Sequence changes in a minibinder against Nitrosopumilus ureiphilus phosphopantetheine adenylyltransferase

The site considered here, on phosphopantetheine adenylyltransferase from Nitrosopumilus ureiphilus, mixes acidic, basic and hydrophobic side chains across a helix and its neighbouring loop and strand. A binder must cover this surface while compensating the polar groups it removes from water. All structures and outcomes below are inferred from computational prediction, not measured.

Target sequence: MSKFSLVAMGGTFDIIHKGHLTLLSNAFDISDKVIIGLTSDELAEKKGKLPLHKYEKRLENLTTILLKKYPSNSFQISKLNNDFGPAVLEKKVQALVVSDETSNQGNILNKLRAEKNLPPVQIITVPMFLAKDGKRISTTRIKNSEIDIEGNSLSIDK

Starting minibinder, 72 residues: QFFFSFDASEDPRVYRRIRRNVFEIIEEARARNGRFLDEAGRPLMDALRRAFDNGDFDRAFELFREIMRALQ

In silico complex, binder last:
């Protein structure tokens, strides 16, 4: 029996890698359902991300990976045009799953929820899965061919 | 039970690609495991096709999960 009925998480999910899967696995382990906020192209650009894939491709890729790797788990994908979309402001959302690099987002969300007379969410911080070199897995590093999506180095000592 | 938000996209091309990928995932699982009997599985596969054709994605993904559970 899961600790939560409904938790939220968010991201751009441009090139899906082991770090994303670690967050997803942890969210599914603690909840019956996960709402995943997928950033719009406009929001990603505003945040300086410059994703390789447009929103529709990112949605297709994320959905396909979720179906393939988490076929028994329940999820909902919602488009994010702002840092916190309408899905994470629902009364029924009990927790927000974040990385240790994004844990500040939970405090900001709970301030917004209080302003809207919503109960706070519990903040669940998942340690980032690190690449083989002990550094963060990021899409920038994958785009630059430093590491693959599993975090393995693609060159000698890099 | 939530599975898909129609707020996610209104582009029918996305849904057509997702439908294709769903059936490809099922075929890969069927080939790998060899457990899904054609006669026993045909009603579930027909229901899945109908659910997608009707735009009932919640039902489609419920059927997908049932099919995948049967295939391991």
């Amino acid at each position: 029996m899961s600790k939560f009925s409904l938790v939220a998480m968010g991201g751009t999910f441009d090139i899906i890698h082991k770090g994303h899967l670690t967050l997803l696995s942890n969210a599914f382990d603690i909840s019956d359902k996960v709402i995943i906020g997928l950033t719009s192209d406009e929001l990603a650009e505003k945040k300086g991300k410059l994703p390789l894939h447009k929103y529709e491709k990112r949605l297709e890729n994320l959905t396909t990976i979720l179906l393939k790797k988490y076929p028994s788990n329940s999820f909902q994908i919602s488009k994010l045009n702002n840092d916190f979309g309408p899905a994470v402001l629902e009364k029924k959302v009990q927790a927000l799953v974040v990385s240790d690099e994004t844990s500040n987002q939970g405090n900001i969300l709970n301030k917004l929820r209080a302003e809207k007379n919503l109960p706070p969410v519990q903040i669940i911080t998942v340690p980032m899965f690190l690449a083989k070199d002990g550094k963060r897995i990021s899409t920038t590093r994958i785009k630059n061919s430093e590491i693959d999506i599993e975090g393995n180095s693609l060159s000698i000592d890099k | 039970q939530f599975f898909f938000s129609f707020d996610a996209s209104e582009d029918p091309r996305v849904y057509r690609r997702i439908r294709r990928n769903v059936f490809e995932i099922i075929e890969e699982a069927r080939a790998r495991n060899g457990r899904f009997l054609d006669e026993a599985g045909r009603p579930l596969m027909d229901a899945l096709r109908r659910a997608f054709d009707n735009g009932d994605f919640d039902r489609a993904f419920e059927l997908f999960r049932e099919i995948m559970r049967a295939l391991q």

Each step modifies the reference, the best design so far, and is compared with it. Target residues are identified as such, and all others belong to the binder.

Step 1. Q1R/R17H alters loop residue Q1, which has no lasting target contact, and R17 in helix 1, which lies against target E60 and forms a salt bridge with it. The variant's predicted affinity for the target decreases sharply. No reliable binding geometry emerges. Histidine is shorter than arginine and mostly neutral, so loss of the salt bridge is a plausible cause, although the two changes are not separated.

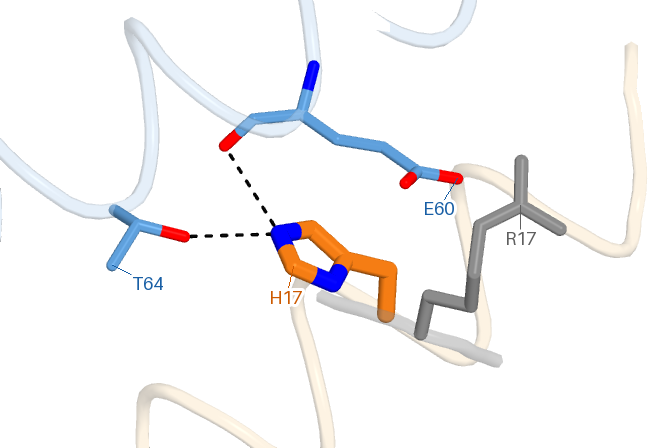
R17H beside target E60 and T64, with the old side chain in gray, the new one in orange and target residues in blue. Only one of the repeated predictions is pictured each time, with dashes for its possible hydrogen bonds; the discussion ignores those that don't recur across predictions.

Step 2. F61I replaces an aromatic ring in helix 3 that rests on target L67. Given F61I, the variant is expected to fall short of the reference in binding the target. Its placement is uncertain. Isoleucine is also hydrophobic, which suggests that the ring's reach or flat shape matters here.

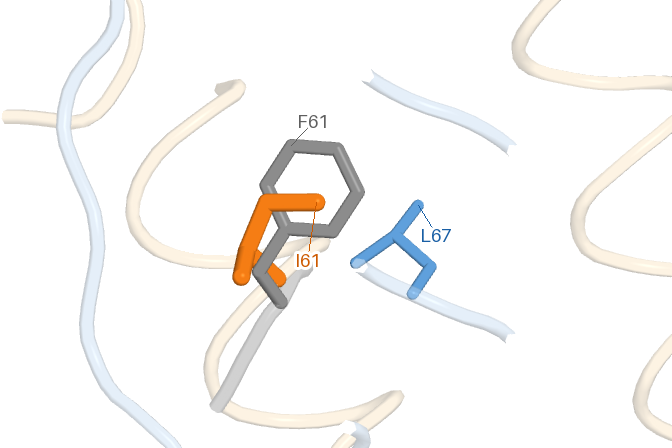
F61I with target L67.

Step 3. A8E/I25M changes loop residue A8, which touches target L59 and hydrogen-bonds through its backbone to target Y55, and I25 in helix 1, which sits against target L67 and K68. The modelled consequence is that binding worsens greatly. The new contacts cannot be assigned with confidence. Either a charge beside a leucine or the exchange of a branched side chain for a flexible one could be responsible.

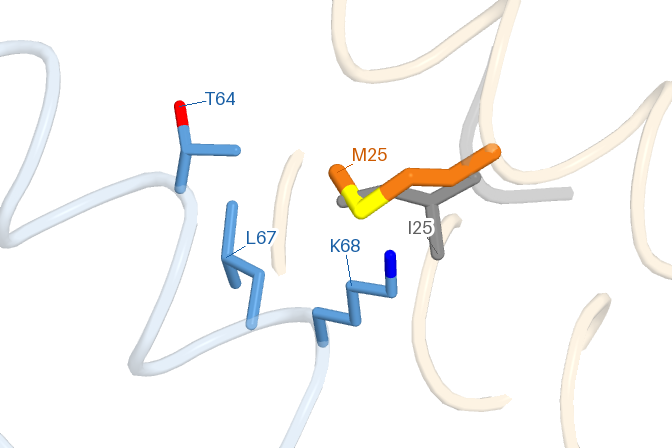
I25M with target T64, L67 and K68.

Step 4. I25W puts an indole in place of the isoleucine that meets target L67 and K68. The I25W variant's computed affinity decreases steeply, and no dependable complex is obtained. Because tryptophan is largely nonpolar, excess bulk or unsuitable shape is the likelier explanation.

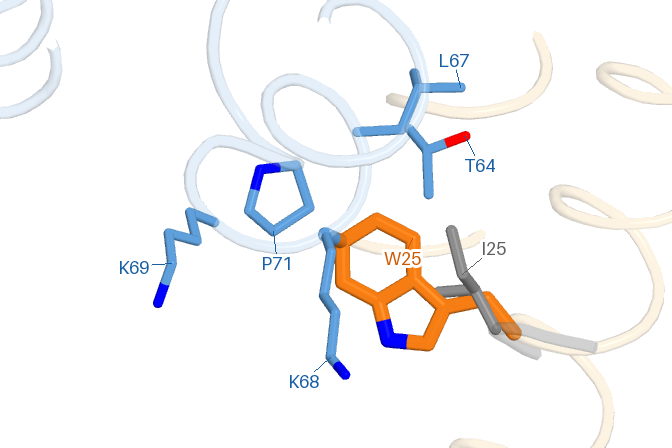
I25W with target T64, L67, K68, K69 and P71.

Step 5. I25E introduces a carboxylate at the same position, where isoleucine contacts target L67 and K68. Given I25E, the variant is expected to bind far less well than the reference. Its orientation on the target is unresolved. Glutamate could in principle pair with the lysine, but any such benefit appears too small to replace nonpolar contact with the leucine.

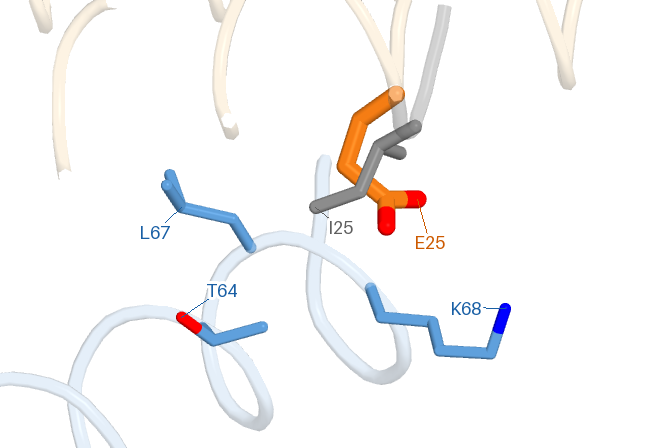
I25E with target T64, L67 and K68.

Step 6. S5T/E28K alters loop residue S5, which grazes target Q76, and E28 in helix 1, which just reaches target K68. For this pair, predicted binding worsens severely, leaving no trustworthy view of the interface. K28 might repel target K68, or the branched threonine might disturb the loop, but the faint original contacts do not establish a cause.

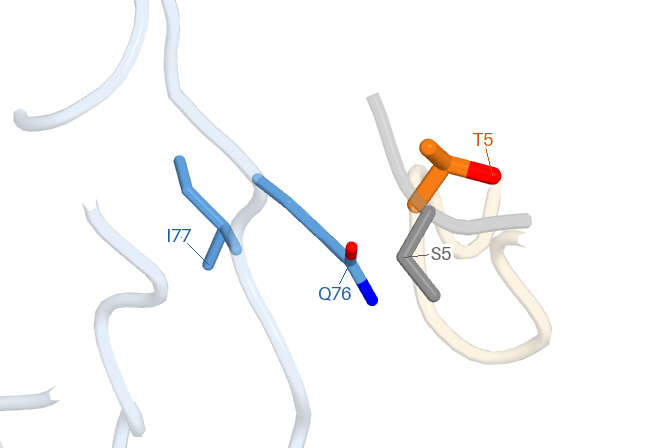
S5T with target Q76 and I77.

Step 7. F2Y/I25Y/R65K/M68I spans three regions. Loop residue F2 has no consistent partner, I25 adjoins target L67 and K68, and R65 and M68 in helix 3 lean on target S72 and P71, respectively. The variant's predicted affinity decreases greatly, and its contacts are undetermined. A bulky ring at position 25 recalls step 4, although any of the four changes may contribute.

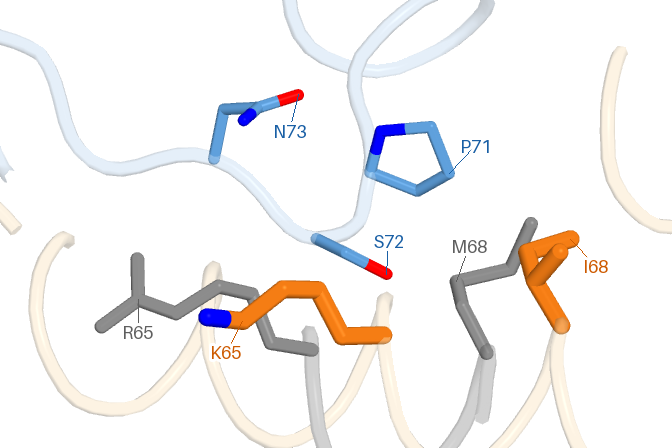
R65K and M68I with target P71, S72 and N73.

Step 8. R17M substitutes a long, neutral side chain for the arginine paired with target E60. Given R17M, the variant is expected to fall well short of the reference in binding. It cannot be positioned reliably. Methionine keeps much of arginine's nonpolar length, so this isolated change points to the charged end group as the important feature.

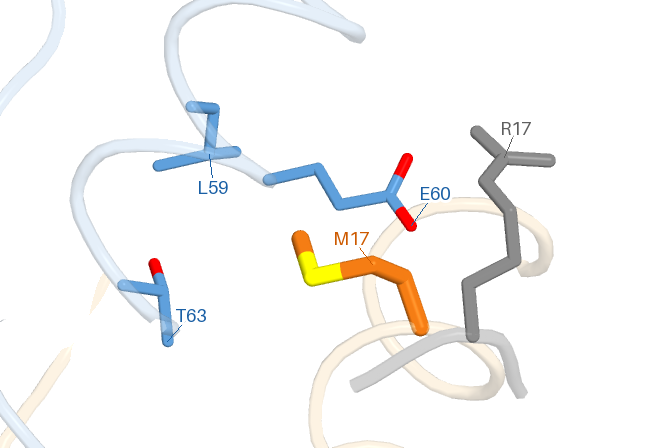
R17M with target L59, E60 and T63.

Step 9. F2S/A8E/F61I/R65H replaces the unengaged F2 along with A8 (against target Y55 and L59), F61 (against target L67) and R65 (against target S72). The computed consequence is much weaker binding, with no well-defined arrangement of the two chains. F61I is unfavorable alone and probably accounts for part of the loss, while the shares of the other changes are unknown.

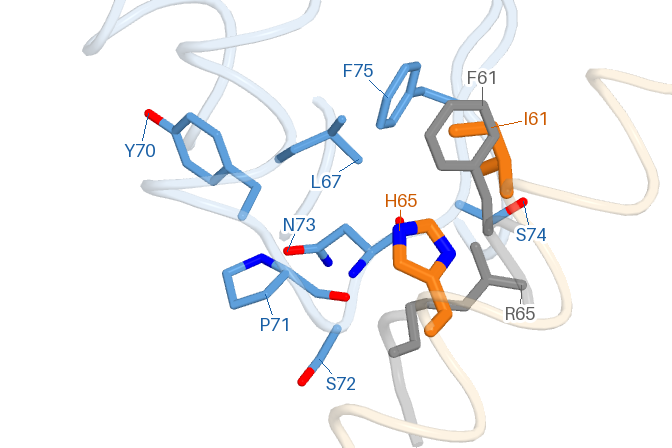
R65H and F61I with target L67 and Y70 through F75.

Step 10. R65N exchanges the helix 3 arginine that rests on target S72 for a short, neutral amide. The R65N variant's predicted affinity for the target increases, and it replaces the starting design as the reference. N65 hydrogen-bonds to the backbone of target P71 and N73, and elsewhere F4 gains contact with target K33. Asparagine seems to have suitable length and geometry to engage the exposed main chain of this target loop.

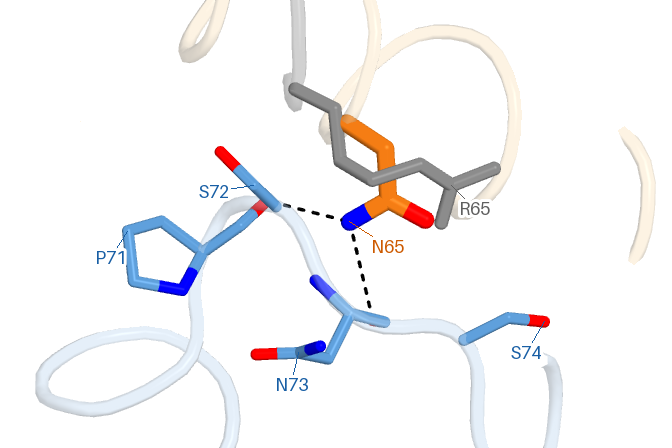
R65N with target P71, S72, N73 and S74.

Step 11. F2H/F4N/A8Q/I25R makes four nonpolar positions polar. In the reference, F2 touches target K92, while F4, in the same loop, lies against target K33, F75 and Q76 and forms a backbone hydrogen bond to the last. A8 still meets target Y55 and L59, and I25 meets target L67 and K68. Given these changes, the variant is expected to trail the reference in binding by a wide margin. Its interface is too uncertain to describe. A charge at position 25 may be harmful, as in step 5, but its effect is not isolated.

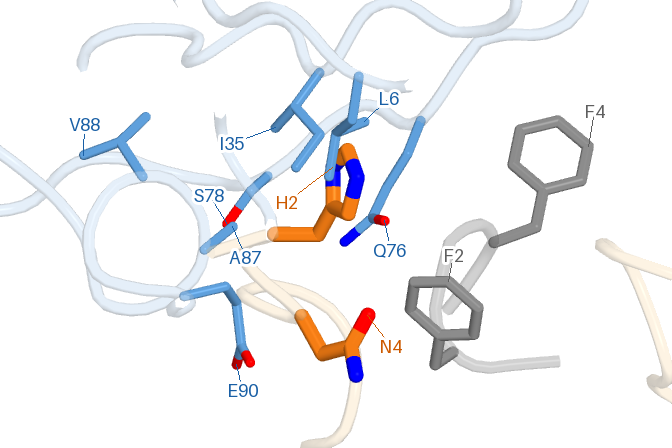
F2H and F4N, with the variant laid onto the earlier design's pose, near target L6, I35, Q76, S78, A87, V88 and E90.

Step 12. Q1S/F2P/F4S/E66Q removes the rings of F2, on target K92, and F4, on target K33, F75 and Q76. Neither Q1 nor helix 3 residue E66 has a persistent contact. The predicted consequence is that binding improves, and all four changes are carried forward. S4 only brushes target Q76 and I77, and the other new residues find no stable partner, but the binder shifts on the target. F3 now touches target E90 and hydrogen-bonds through its backbone to target S78, and S5 forms a main-chain hydrogen bond with the backbone of target I77. A8 loses its bond to target Y55, and V14 in helix 1 leaves target L59. Shedding bulky rings may let the loop settle along the target strand, although no single change can be credited.

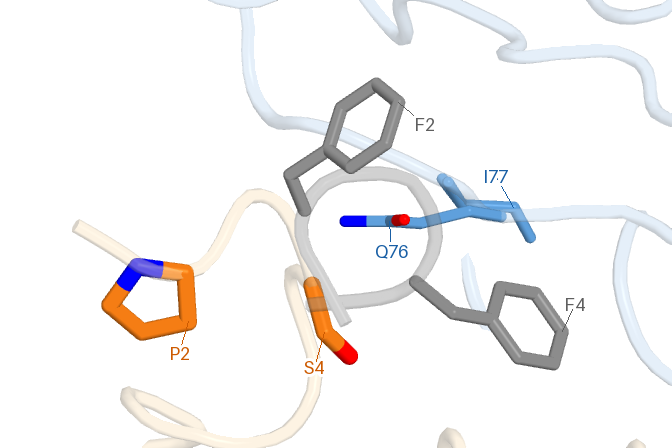
F4S and F2P, with the old binder laid onto the new pose, beside target Q76 and I77.

Step 13. R17Y places a phenol where arginine forms the salt bridge with target E60. The R17Y variant's modelled affinity decreases markedly, and no credible docking arrangement results. Tyrosine can donate a hydrogen bond but carries no positive charge. Taken with histidine and methionine, it supports the inference that this position depends on an ion pair.

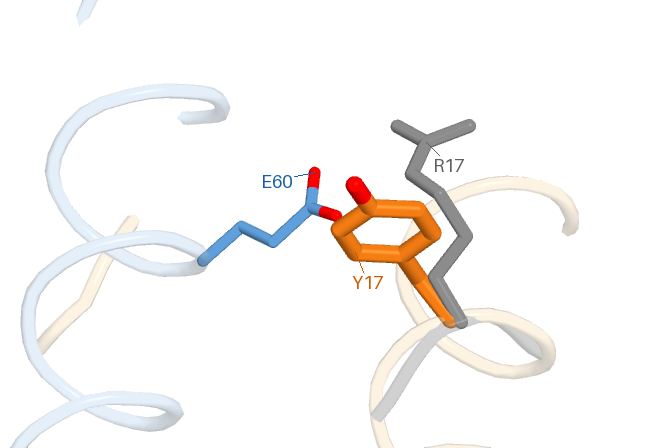
R17Y, with the variant laid onto the earlier design's pose, beside target E60.

Step 14. S5A/N65Q removes a hydroxyl and lengthens an amide. S5 contacts target L59 and I77 and hydrogen-bonds to target Y55 and the backbone of target I77 and K79. N65 bonds to the backbone of target P71 and N73. Given S5A/N65Q, the variant is expected to bind much more weakly than the reference. Q65 keeps the bonds to the target loop, whereas A5 retains only its contact with target L59. F3 loses target S78 and E90, and V14 loses target E60, although P2 reaches target F75 and E28 pairs with target K68. The longer amide might keep its bonds by displacing the binder from the strand, but this step cannot distinguish the two changes.

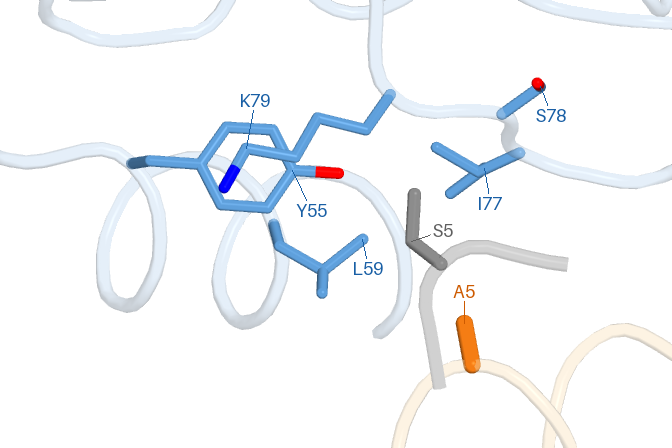
S5A with target Y55, L59, I77, S78 and K79.

Step 15. S5A/S9I changes two loop serines: S5, which engages target Y55, L59, I77 and K79, and S9, which has only a marginal contact with target E56. For this combination, computed binding improves, and the variant becomes the reference. I9 rests on target L59. A5 fits against target L59, I77 and S78, keeps the main-chain bond with target I77 and bonds through its backbone to target Y55. F6 gains contact with target I77, although I18 leaves target T63 and D11 approaches the like-charged target E56. Added nonpolar contact around the leucine plausibly outweighs these costs. Alanine is thus tolerated here, suggesting either that N65Q causes the loss in step 14 or that I9 compensates for the missing hydroxyl.

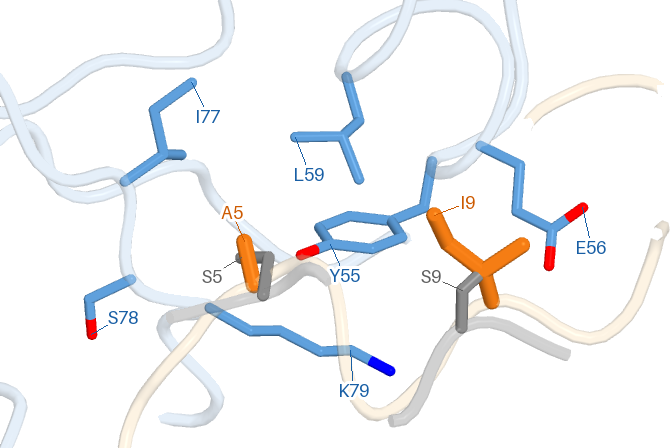
S5A and S9I with target Y55, E56, L59, I77, S78 and K79.

Step 16. F64Y adds a hydroxyl to the helix 3 ring that covers target L67 and P71. The F64Y variant's predicted affinity decreases substantially. Y64 preserves both contacts and adds a hydrogen bond to the backbone of target L67. However, the backbone bonds from F3 to target S78 and from A5 to target Y55 disappear, as does the contact of F6 with target I77. Accommodating the hydroxyl may move the binder enough to loosen its N-terminal loop.

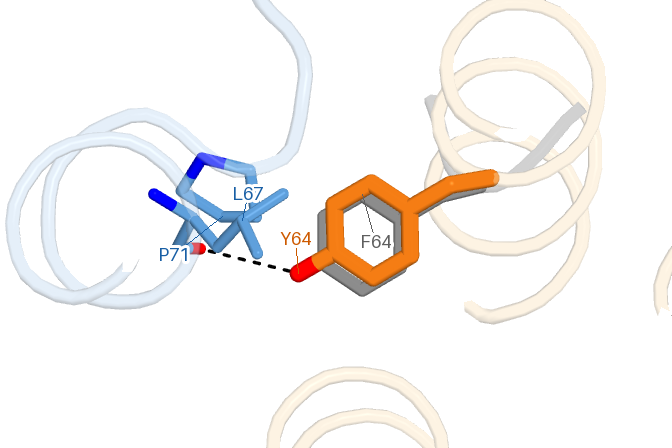
F64Y with target L67 and P71.

Step 17. D58Q neutralizes and lengthens a helix 3 residue that scarcely reaches target Q76. Given D58Q, the variant is expected to fall far short of the reference in binding. Q58 makes only glancing contact with target K33 and Q76. Elsewhere, A5 bonds to target Q76, D7 bonds to the backbone of target K79 and I18 meets target E60, but F3 loses its bond to target S78 and A5 loses target Y55 and L59. The local contacts do not explain the result, which may reflect this rearrangement of the loop.

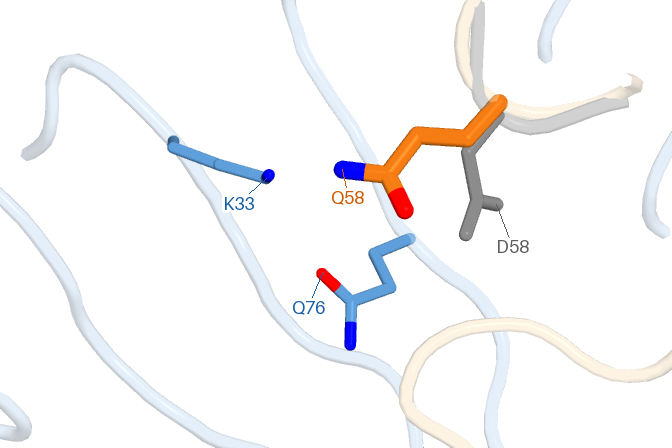
D58Q with target K33 and Q76.

The best design overall is that of step 15. It carries Q1S/F2P/F4S/S5A/S9I/R65N/E66Q, has a confidently modelled interface and is predicted to bind far better than the starting design.

Final sequence: SPFSAFDAIEDPRVYRRIRRNVFEIIEEARARNGRFLDEAGRPLMDALRRAFDNGDFDRAFELFNQIMRALQ

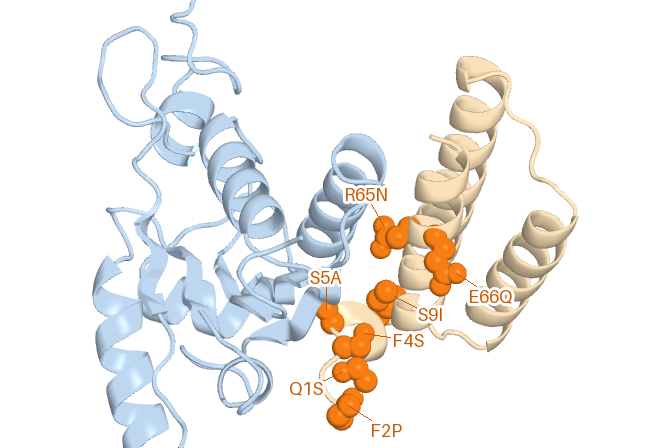
The whole final complex, with the target in pale blue, the binder in pale orange and side chains that differ from the start as orange spheres.

The predictions favor a binder that engages the target's helix, loop and strand together. On the helix, they favor arginine at position 17 to pair with target E60, and I25, F61 and F64 as a hydrophobic cluster around target L67. At the loop, they favor a short amide, N65, bonded to the backbone of target P71 and N73. Along the strand, they favor backbone hydrogen bonds from F3 and A5, with small residues at positions 4 and 5 and nonpolar F6 and I9 over target L59, although the changes in this segment are tested only in combination. They disfavor neutral residues at position 17, bulk or charge at 25, a smaller branched side chain at 61, an added hydroxyl at 64 and glutamine in place of D58. A new contact elsewhere appears to be a poor exchange for loosening the binder's N-terminal loop from the target strand.